# Designing a minibinder against 6-carboxy-5,6,7,8-tetrahydropterin synthase

The target is 6-carboxy-5,6,7,8-tetrahydropterin synthase from Actinomycetota.

Target sequence: MRTRVTRSVAFEAAHQLPWHPGTCRRLHGHHYRFEVTVEGPLDENGIVLDFDVLDEVVRREIVERYDHRYLNDLMDNPTAELIAGAAWKQLEAAGLQLAGLRLWETPDSSVELLP

Starting binder: NDERLRKLYLEFLYRIRIFYEENPELYEKMLEIIDALAEKLENGEITEEQARRIFREYFGEYYKALRR

The predicted pose of the binder on its target:
């Protein structure tokens, strides 16, 4: 049996993708929602990781960096895939044992990263 | 210039976030409106003052609907 815990955070940001043939070429924005999943053994208290600790790390590493920003100032080609990839690296560097990451760019469109 | 447009767009985007959890349908409508305003600003079809006035009108109308 493998145990996973998930925490969700959200932020608003704007971007544009100049190579895109459609409306994404122009300045536009999203309410981004990240689901961050960590896997590990249960500790002596029966948990993988405290939800409040997970929340704090994810907000510090993702929300504080991207919220209320024009993402093209922060990275080249801020597609949902590349935003999620950058977030993965940041969360890994912060010490999380990631089992998955899902980024929702719209309520019905998401990118999922797996190890 | 493009920097002023980006700042104005982010301002609008931040203000409409109150709709997201309460009424996602109104959020999507407001998002369409601010995207259209950004396009018209970029094309020179409206001024920043006109964009702010249009935004306030829609925001106020949808905020009343949210409270209903």
């Amino acid at each position: 049996m493998r145990t996973r815990v998930t925490r969700s955070v959200a932020f608003e940001a704007a971007h544009q993708l100049p190579w895109h043939p459609g409306t994404c070429r122009r300045l536009h924005g999203h309410h981004y929602r990240f689901e961050v999943t960590v896997e590990g053994p249960l500790d002596e208290n029966g948990i993988v990781l405290d939800f409040d600790v997970l929340d704090e790390v994810v907000r510090r590493e993702i929300v504080e960096r991207y919220d209320h920003r024009y993402l093209n100032d922060l990275m080249d080609n801020p597609t949902a895939e590349l935003i999620a990839g950058a977030a993965w690296k940041q969360l890994e560097a912060a010490g999380l044992q990631l089992a998955g990451l899902r980024l929702w760019e719209t309520p019905d469109s998401s990118v999922e990263l797996l190890p | 210039n493009d920097e002023r447009l980006r700042k104005l767009y982010l301002e609008f985007l931040y203000r409409i976030r109150i709709f997201y959890e309460e009424n996602p349908e109104l959020y999507e409508k407001m998002l369409e409106i601010i995207d259209a305003l950004a396009e018209k600003l970029e094309n020179g079809e409206i001024t920043e003052e006109q964009a702010r006035r249009i935004f306030r009108e829609y925001f106020g109308e949808y905020y009343k609907a949210l409270r209903r």

All structures and binding outcomes described here are computed predictions, and none has been measured.

## The binder's first helix

Problem: Binder Tyr9 rests against target Ala14, Leu27, His28 and Gly29, and hydrogen-bonds to the Gly29 backbone. What does Tyr9Thr do?

Solution: The design is predicted to bind far worse than the starting binder, which remains the current lead. It cannot be placed reliably on the target. Threonine has a hydroxyl too, but is probably too short to put it where tyrosine does.

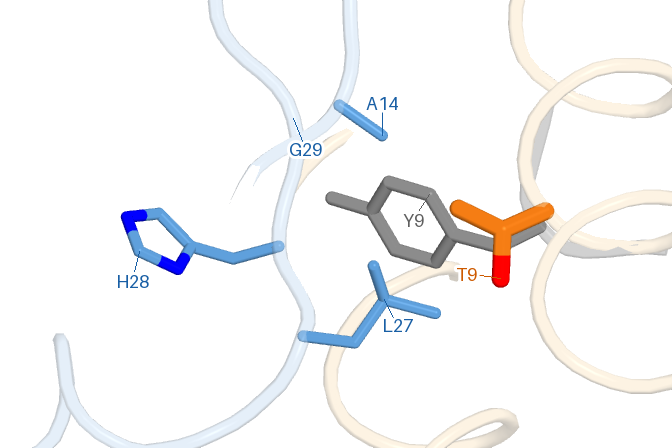
Tyr9Thr, with the old side chain in gray, the new one in orange, and target Ala14, Leu27, His28 and Gly29 in blue. In every panel, a dashed line is a polar contact in that particular model; the text goes by what most predictions agree on, which may be fewer bonds.

Problem: Binder Leu5 leans on target Leu27. How does Leu5Pro fare?

Solution: Predicted affinity falls. Proline only grazes Leu27, while binder Arg6 loses that residue and binder Leu10 loses target Ala13. Lacking a backbone NH, proline may distort the helix as well as offering less hydrophobic surface.

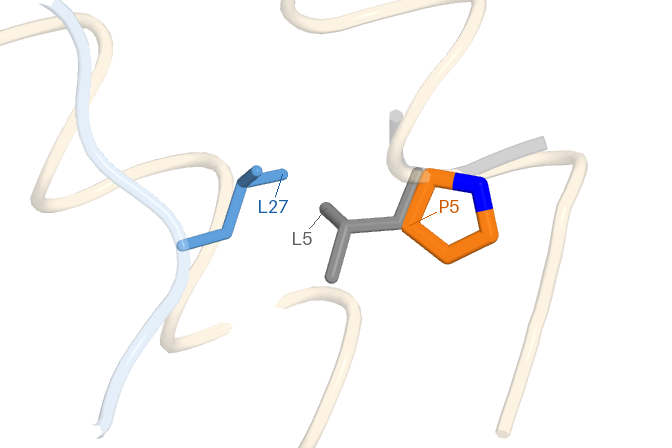
Leu5Pro beside target Leu27.

Problem: Binder Arg17 lies against target Glu12. What follows from Arg17Gln?

Solution: Predicted affinity decreases. Glutamine just brushes target Glu12 and His68. Binder Asp35 gains target His28, but binder Leu10 loses target Ala13, Ala14 and Tyr70. A long, positive side chain probably suits the acidic Glu12 better than a neutral amide.

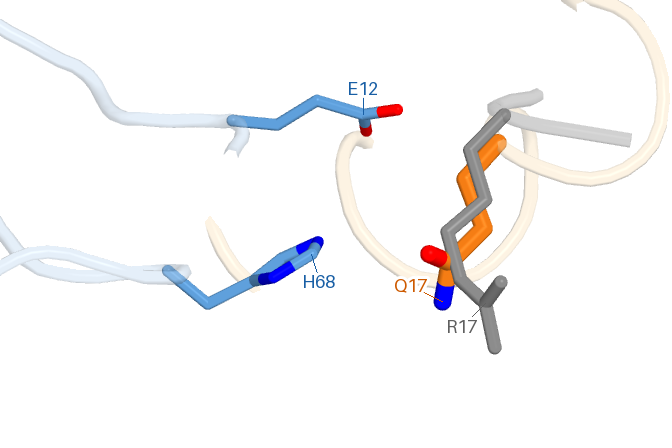
Arg17Gln with target Glu12 and His68.

Problem: Binder Leu10 nestles among target Ala13, Ala14, His68, Arg69 and Tyr70. What is the effect of Leu10Val?

Solution: This design is predicted to bind much worse. Valine keeps only His68 and Arg69. Although still hydrophobic, it is shorter and branches nearer the backbone, so it seems unable to span the patch.

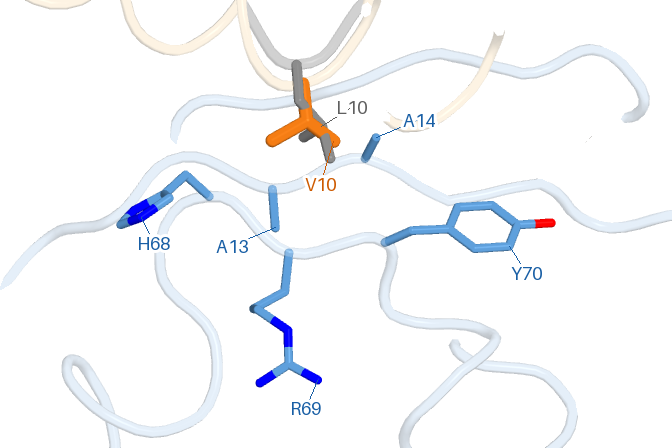
Leu10Val among target Ala13, Ala14, His68, Arg69 and Tyr70.

Problem: Binder Leu13 contacts target Glu12, Ala13 and Gly29. What happens with Leu13Glu?

Solution: Predicted affinity falls sharply, and no dependable bound arrangement emerges. The likely cost is burying a negative charge next to the target's own negative Glu12.

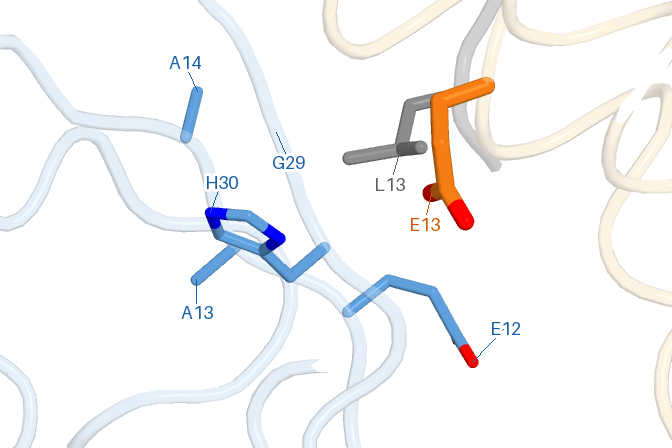
Leu13Glu, overlaid on the earlier design's pose, with target Glu12, Ala13, Ala14, Gly29 and His30.

## Contacts on both helices

Problem: Binder Glu42, in the second helix, skims target Arg26. How does Glu42Asp compare?

Solution: Predicted affinity is about the same, and the mutation is not kept. The shorter aspartate has no lasting target contact, suggesting that the original light touch contributes little.

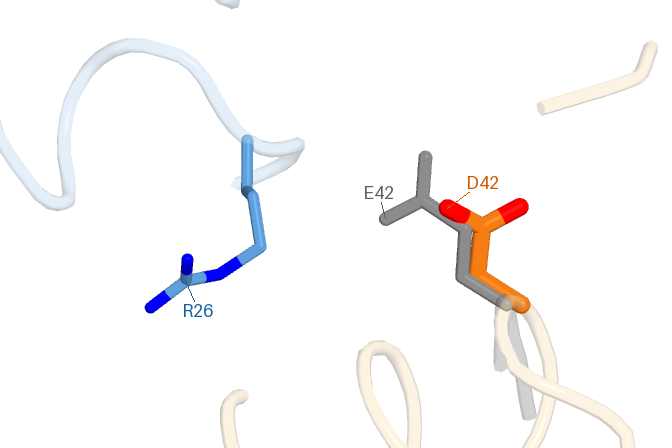
Glu42Asp with target Arg26.

Problem: In the first helix, binder Tyr9 combines ring packing with a hydrogen bond to the target's Gly29 backbone. What does removing its hydroxyl through Tyr9Phe do?

Solution: In the prediction, the design scores far below the current lead. Phenylalanine still meets target Ala14, Leu27, His28 and Gly29, but the hydrogen bond is gone, and binder Leu5 loses Leu27. The ring alone is apparently insufficient: together with the threonine result, this points to a need for a precisely placed hydroxyl.

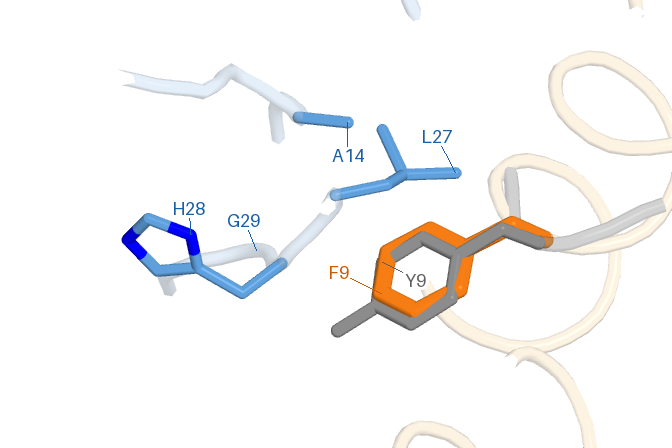
Tyr9Phe against target Ala14, Leu27, His28 and Gly29.

Problem: Binder Leu13 and Arg17 both touch target Glu12, and Leu13 also meets target Ala13 and Gly29. What comes of Leu13Phe/Arg17Ile?

Solution: The pair is predicted to bind far worse, with no trustworthy placement on the target. Crowding by the ring or loss of the positive charge could be responsible, but this design cannot separate them.

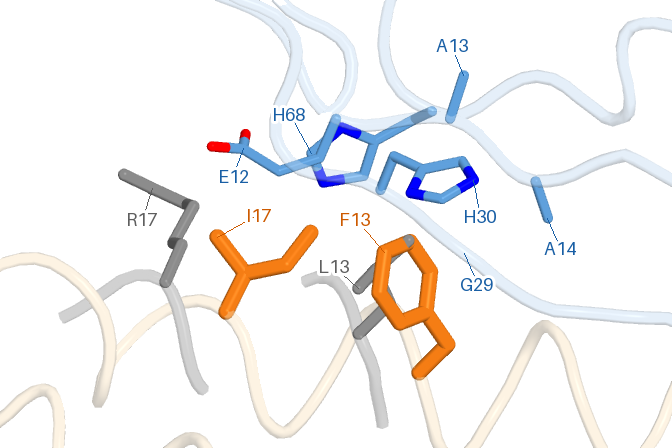
Leu13Phe/Arg17Ile with target Glu12, Ala13, Ala14, Gly29, His30 and His68.

Problem: Binder Arg6 lies along target Leu27 and Tyr70, while binder Leu13 covers target Glu12, Ala13 and Gly29. How does Arg6Ile/Leu13Tyr perform?

Solution: Predicted affinity decreases greatly. The binder's position is too uncertain for contacts to be read. Tyrosine may be too bulky here, though this design alone cannot assign the loss to either mutation.

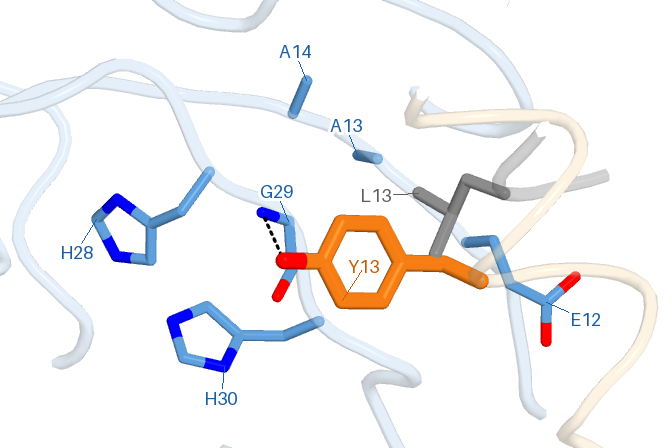
Leu13Tyr with target Glu12, Ala13, Ala14, His28, Gly29 and His30.

## The binder's second helix

Problem: Binder Asn43 makes no consistent contact with the target. What does Asn43Asp change?

Solution: The design is predicted to bind better and becomes the current lead. Asp43 forms a salt bridge with target Arg26. Elsewhere, binder Asp35 gains target His28, while binder Leu10 and Leu13 lose target Tyr70 and Gly29, respectively. Aspartate is nearly the same shape as asparagine, so its charge is the likely source of the gain.

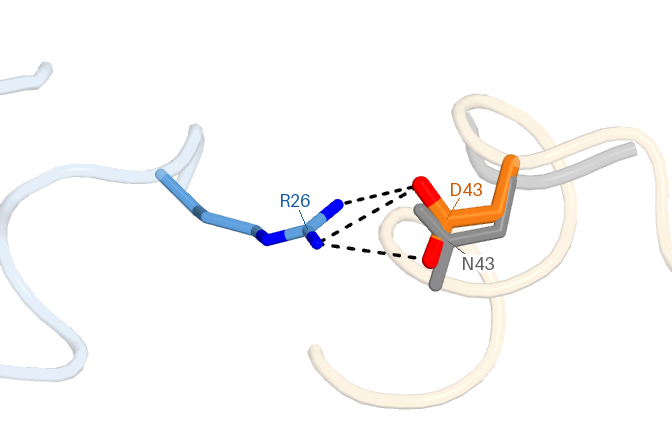
Asn43Asp beside target Arg26.

Problem: Binder Glu28 grazes target Pro107, and binder Glu39 rests on target Arg26 in a salt bridge. With Asp43 in place, what does Glu28Lys/Glu39Trp do?

Solution: Predicted affinity rises, and both mutations join Asn43Asp in the current lead. Lys28 has no persistent target contact. Trp39 lies against target Thr23 and Arg26 and hydrogen-bonds to the backbone of target Leu27. Its broad ring and NH donor may outweigh the lost salt bridge, especially with Asp43 available to pair with Arg26. Neither mutation is tested alone, however, so the gain belongs to the pair.

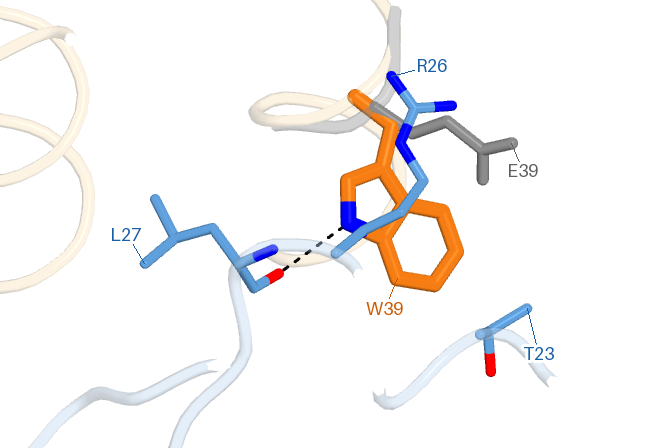
Glu39Trp with target Thr23, Arg26 and Leu27.

## The contact face of the first helix

Problem: In the current lead, binder Arg6 still touches target Leu27 and Tyr70. What does Arg6Ile do by itself?

Solution: Predicted affinity is essentially unchanged, and Arg6 stays. Isoleucine keeps both partners, which suggests that this position supplies mainly nonpolar surface and does not need a charge.

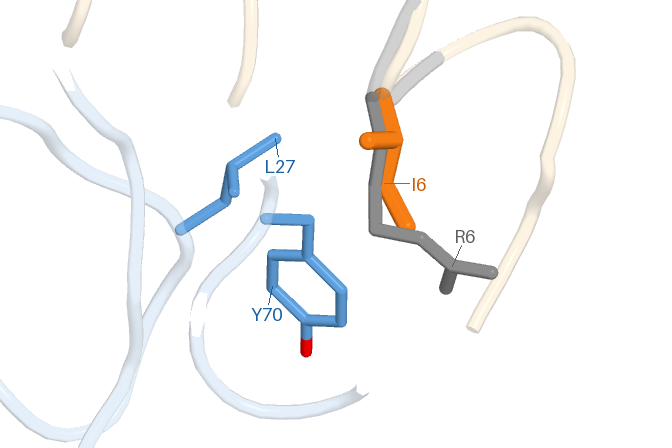
Arg6Ile with target Leu27 and Tyr70.

Problem: Binder Leu13 now contacts target Glu12 and Ala13, with binder Arg6 on target Leu27 and Tyr70. How does Arg6Ile/Leu13Tyr fare in this background?

Solution: It is predicted to bind far worse than the current lead. Ile6 retains its partners, while Tyr13 meets target Glu12, Gly29 and His30, hydrogen-bonds to the Gly29 backbone and leaves Ala13. Binder Tyr27 gains a hydrogen bond to the target's His31 backbone, and binder Asp35 loses target His28. Since Arg6Ile alone is neutral, Leu13Tyr is the probable cause. Its rigid ring may shift how the binder sits, at a cost the new hydrogen bonds cannot repay.

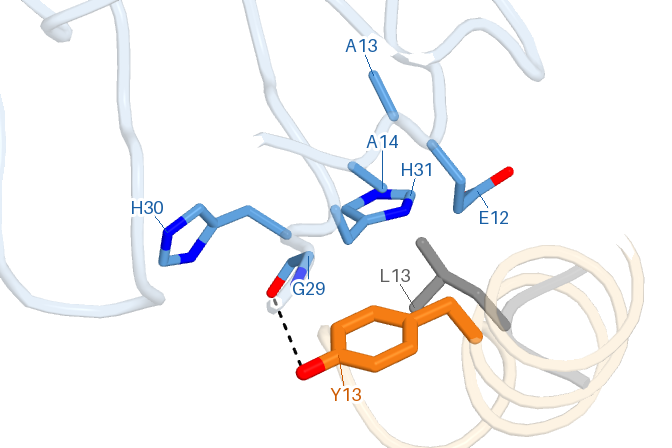
Leu13Tyr among target Glu12, Ala13, Ala14, Gly29, His30 and His31.

Problem: Binder Tyr9 still touches target Ala14, Leu27, His28 and Gly29, with its hydrogen bond to Gly29. What does Tyr9Thr do to the current lead?

Solution: Predicted affinity again falls steeply. Thr9 scarcely reaches Leu27, and binder Leu13 loses target Ala13, although binder Tyr27 gains a hydrogen bond to the target's His31 backbone. The altered second helix apparently cannot make up for the missing tyrosine.

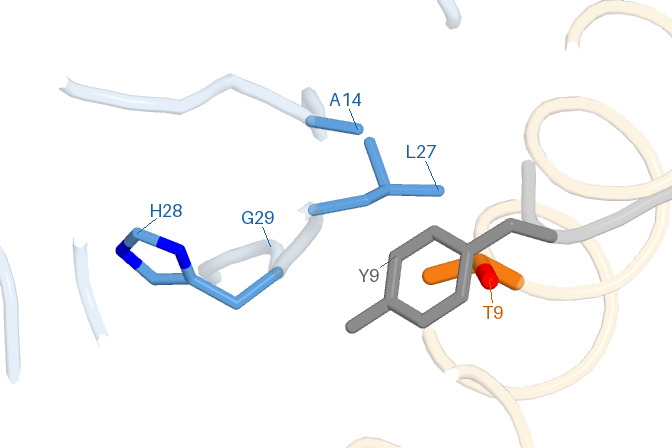
Tyr9Thr with target Ala14, Leu27, His28 and Gly29.

## The rim and center of the interface

Problem: Binder Glu21, late in the first helix, has no stable target partner. What results from Glu21Tyr?

Solution: The design is predicted to bind about as well as the current lead and is not adopted. Tyr21 hydrogen-bonds to target His31 and leans on target Arg33, while binder Tyr27 bonds to the His31 backbone. These added contacts do not explain the level result.

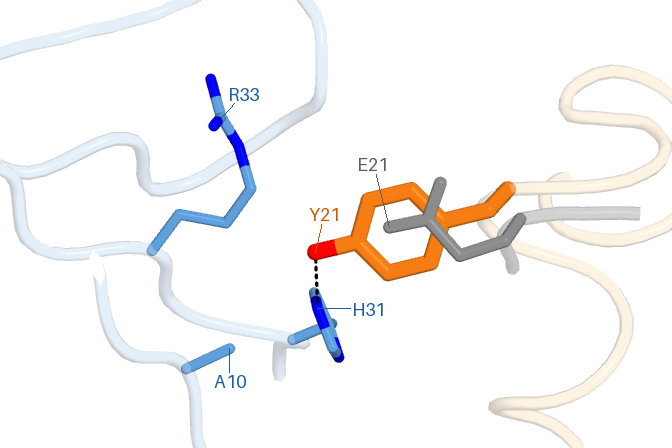
Glu21Tyr near target Ala10, His31 and Arg33.

Problem: Binder Leu13 sits against target Glu12 and Ala13. How does Leu13Met compare?

Solution: Predicted affinity holds steady, so leucine stays. Methionine keeps both partners and adds target Gly29 and His30. Binder Arg17 gains a salt bridge with target Asp67, and binder Leu10 loses target Ala13. Being flexible and nonpolar, methionine probably adapts to a space that suits neither rings nor a negative charge.

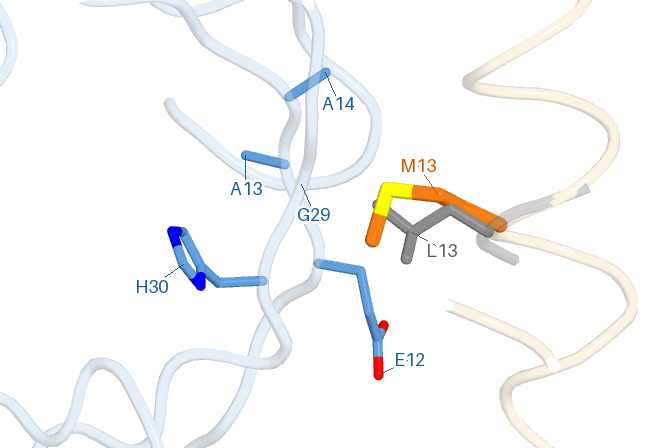
Leu13Met with target Glu12, Ala13, Ala14, Gly29 and His30.

Problem: Binder Lys29, in the second helix, has no regular contact with the target. What does Lys29Gln do?

Solution: Predicted binding is little changed, and the current lead stands. Glutamine finds no partner either, so the charge here seems to matter little.

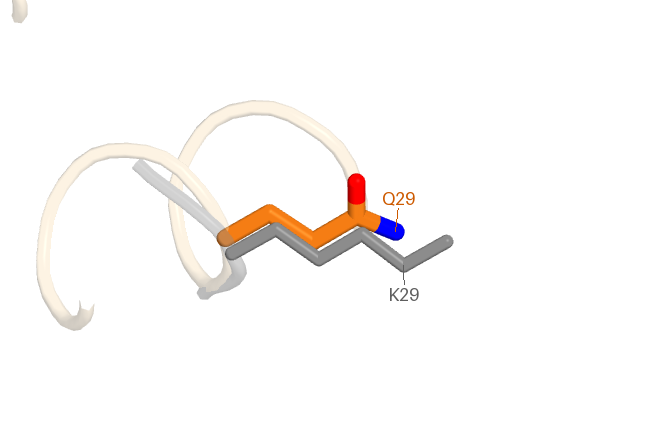
Lys29Gln, with no target residue near enough to draw.

Problem: Binder Asp2, in the opening loop, lacks a lasting target contact, while binder Leu13 touches target Glu12 and Ala13. What is the effect of Asp2Phe/Leu13Met?

Solution: Predicted affinity stays about level, and neither mutation is kept. Phe2 reaches target Gln16, Leu27 and Tyr70, and Met13 again adds target Gly29 and His30. Binder Arg6 gains a salt bridge with target Asp73, while binder Leu10 loses target Ala13. As Leu13Met alone is neutral, Phe2 seems to add little, perhaps because pinning down a mobile chain end has its own cost.

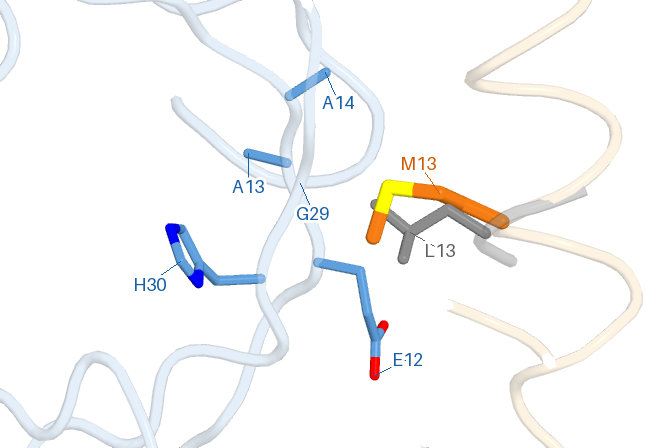
Leu13Met from the paired design, with target Glu12, Ala13, Ala14, Gly29 and His30.

## The whole interface

The best design carries Glu28Lys/Glu39Trp/Asn43Asp and is predicted to bind far better than the starting binder, with a confidently modelled interface.

Final binder: NDERLRKLYLEFLYRIRIFYEENPELYKKMLEIIDALAWKLEDGEITEEQARRIFREYFGEYYKALRR

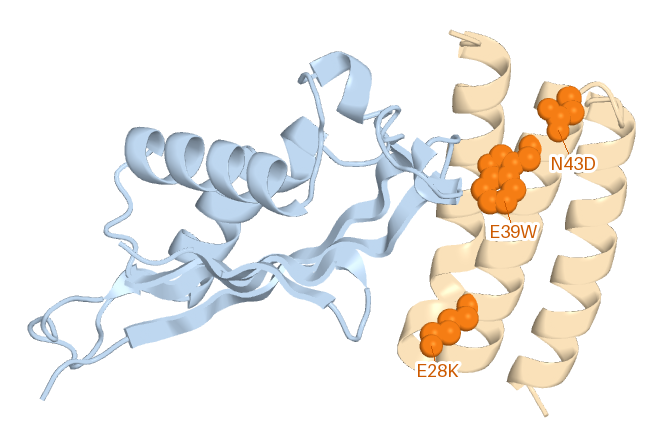
The final complex, with the target in pale blue, the binder in pale orange and side chains that differ from the start as orange spheres.

The predictions favor a first helix built around binder Tyr9, Leu10 and Leu13. Position 9 calls for tyrosine, with its hydroxyl in reach of the target's Gly29 backbone. Position 10 suits a hydrophobic side chain long enough to span from target Ala13 and Ala14 to His68 and Arg69, and position 13 suits leucine or methionine. Around these, the predictions favor Leu5 against target Leu27 and a positive Arg17 against target Glu12, while position 6 accepts arginine or isoleucine.

On the second helix, they favor surrounding target Arg26 with acidic and aromatic groups. Binder Glu42 and Asp43 form salt bridges with it, and Trp39, tested only alongside Lys28, lies against it while bonding to the target's Leu27 backbone.

Extra contacts from binder positions 2 and 21 bring no clear predicted gain. The changes to avoid are proline at 5, a missing or misplaced hydroxyl at 9, a shorter side chain at 10, an acid or aromatic ring at 13, and loss of the positive side chain at 17.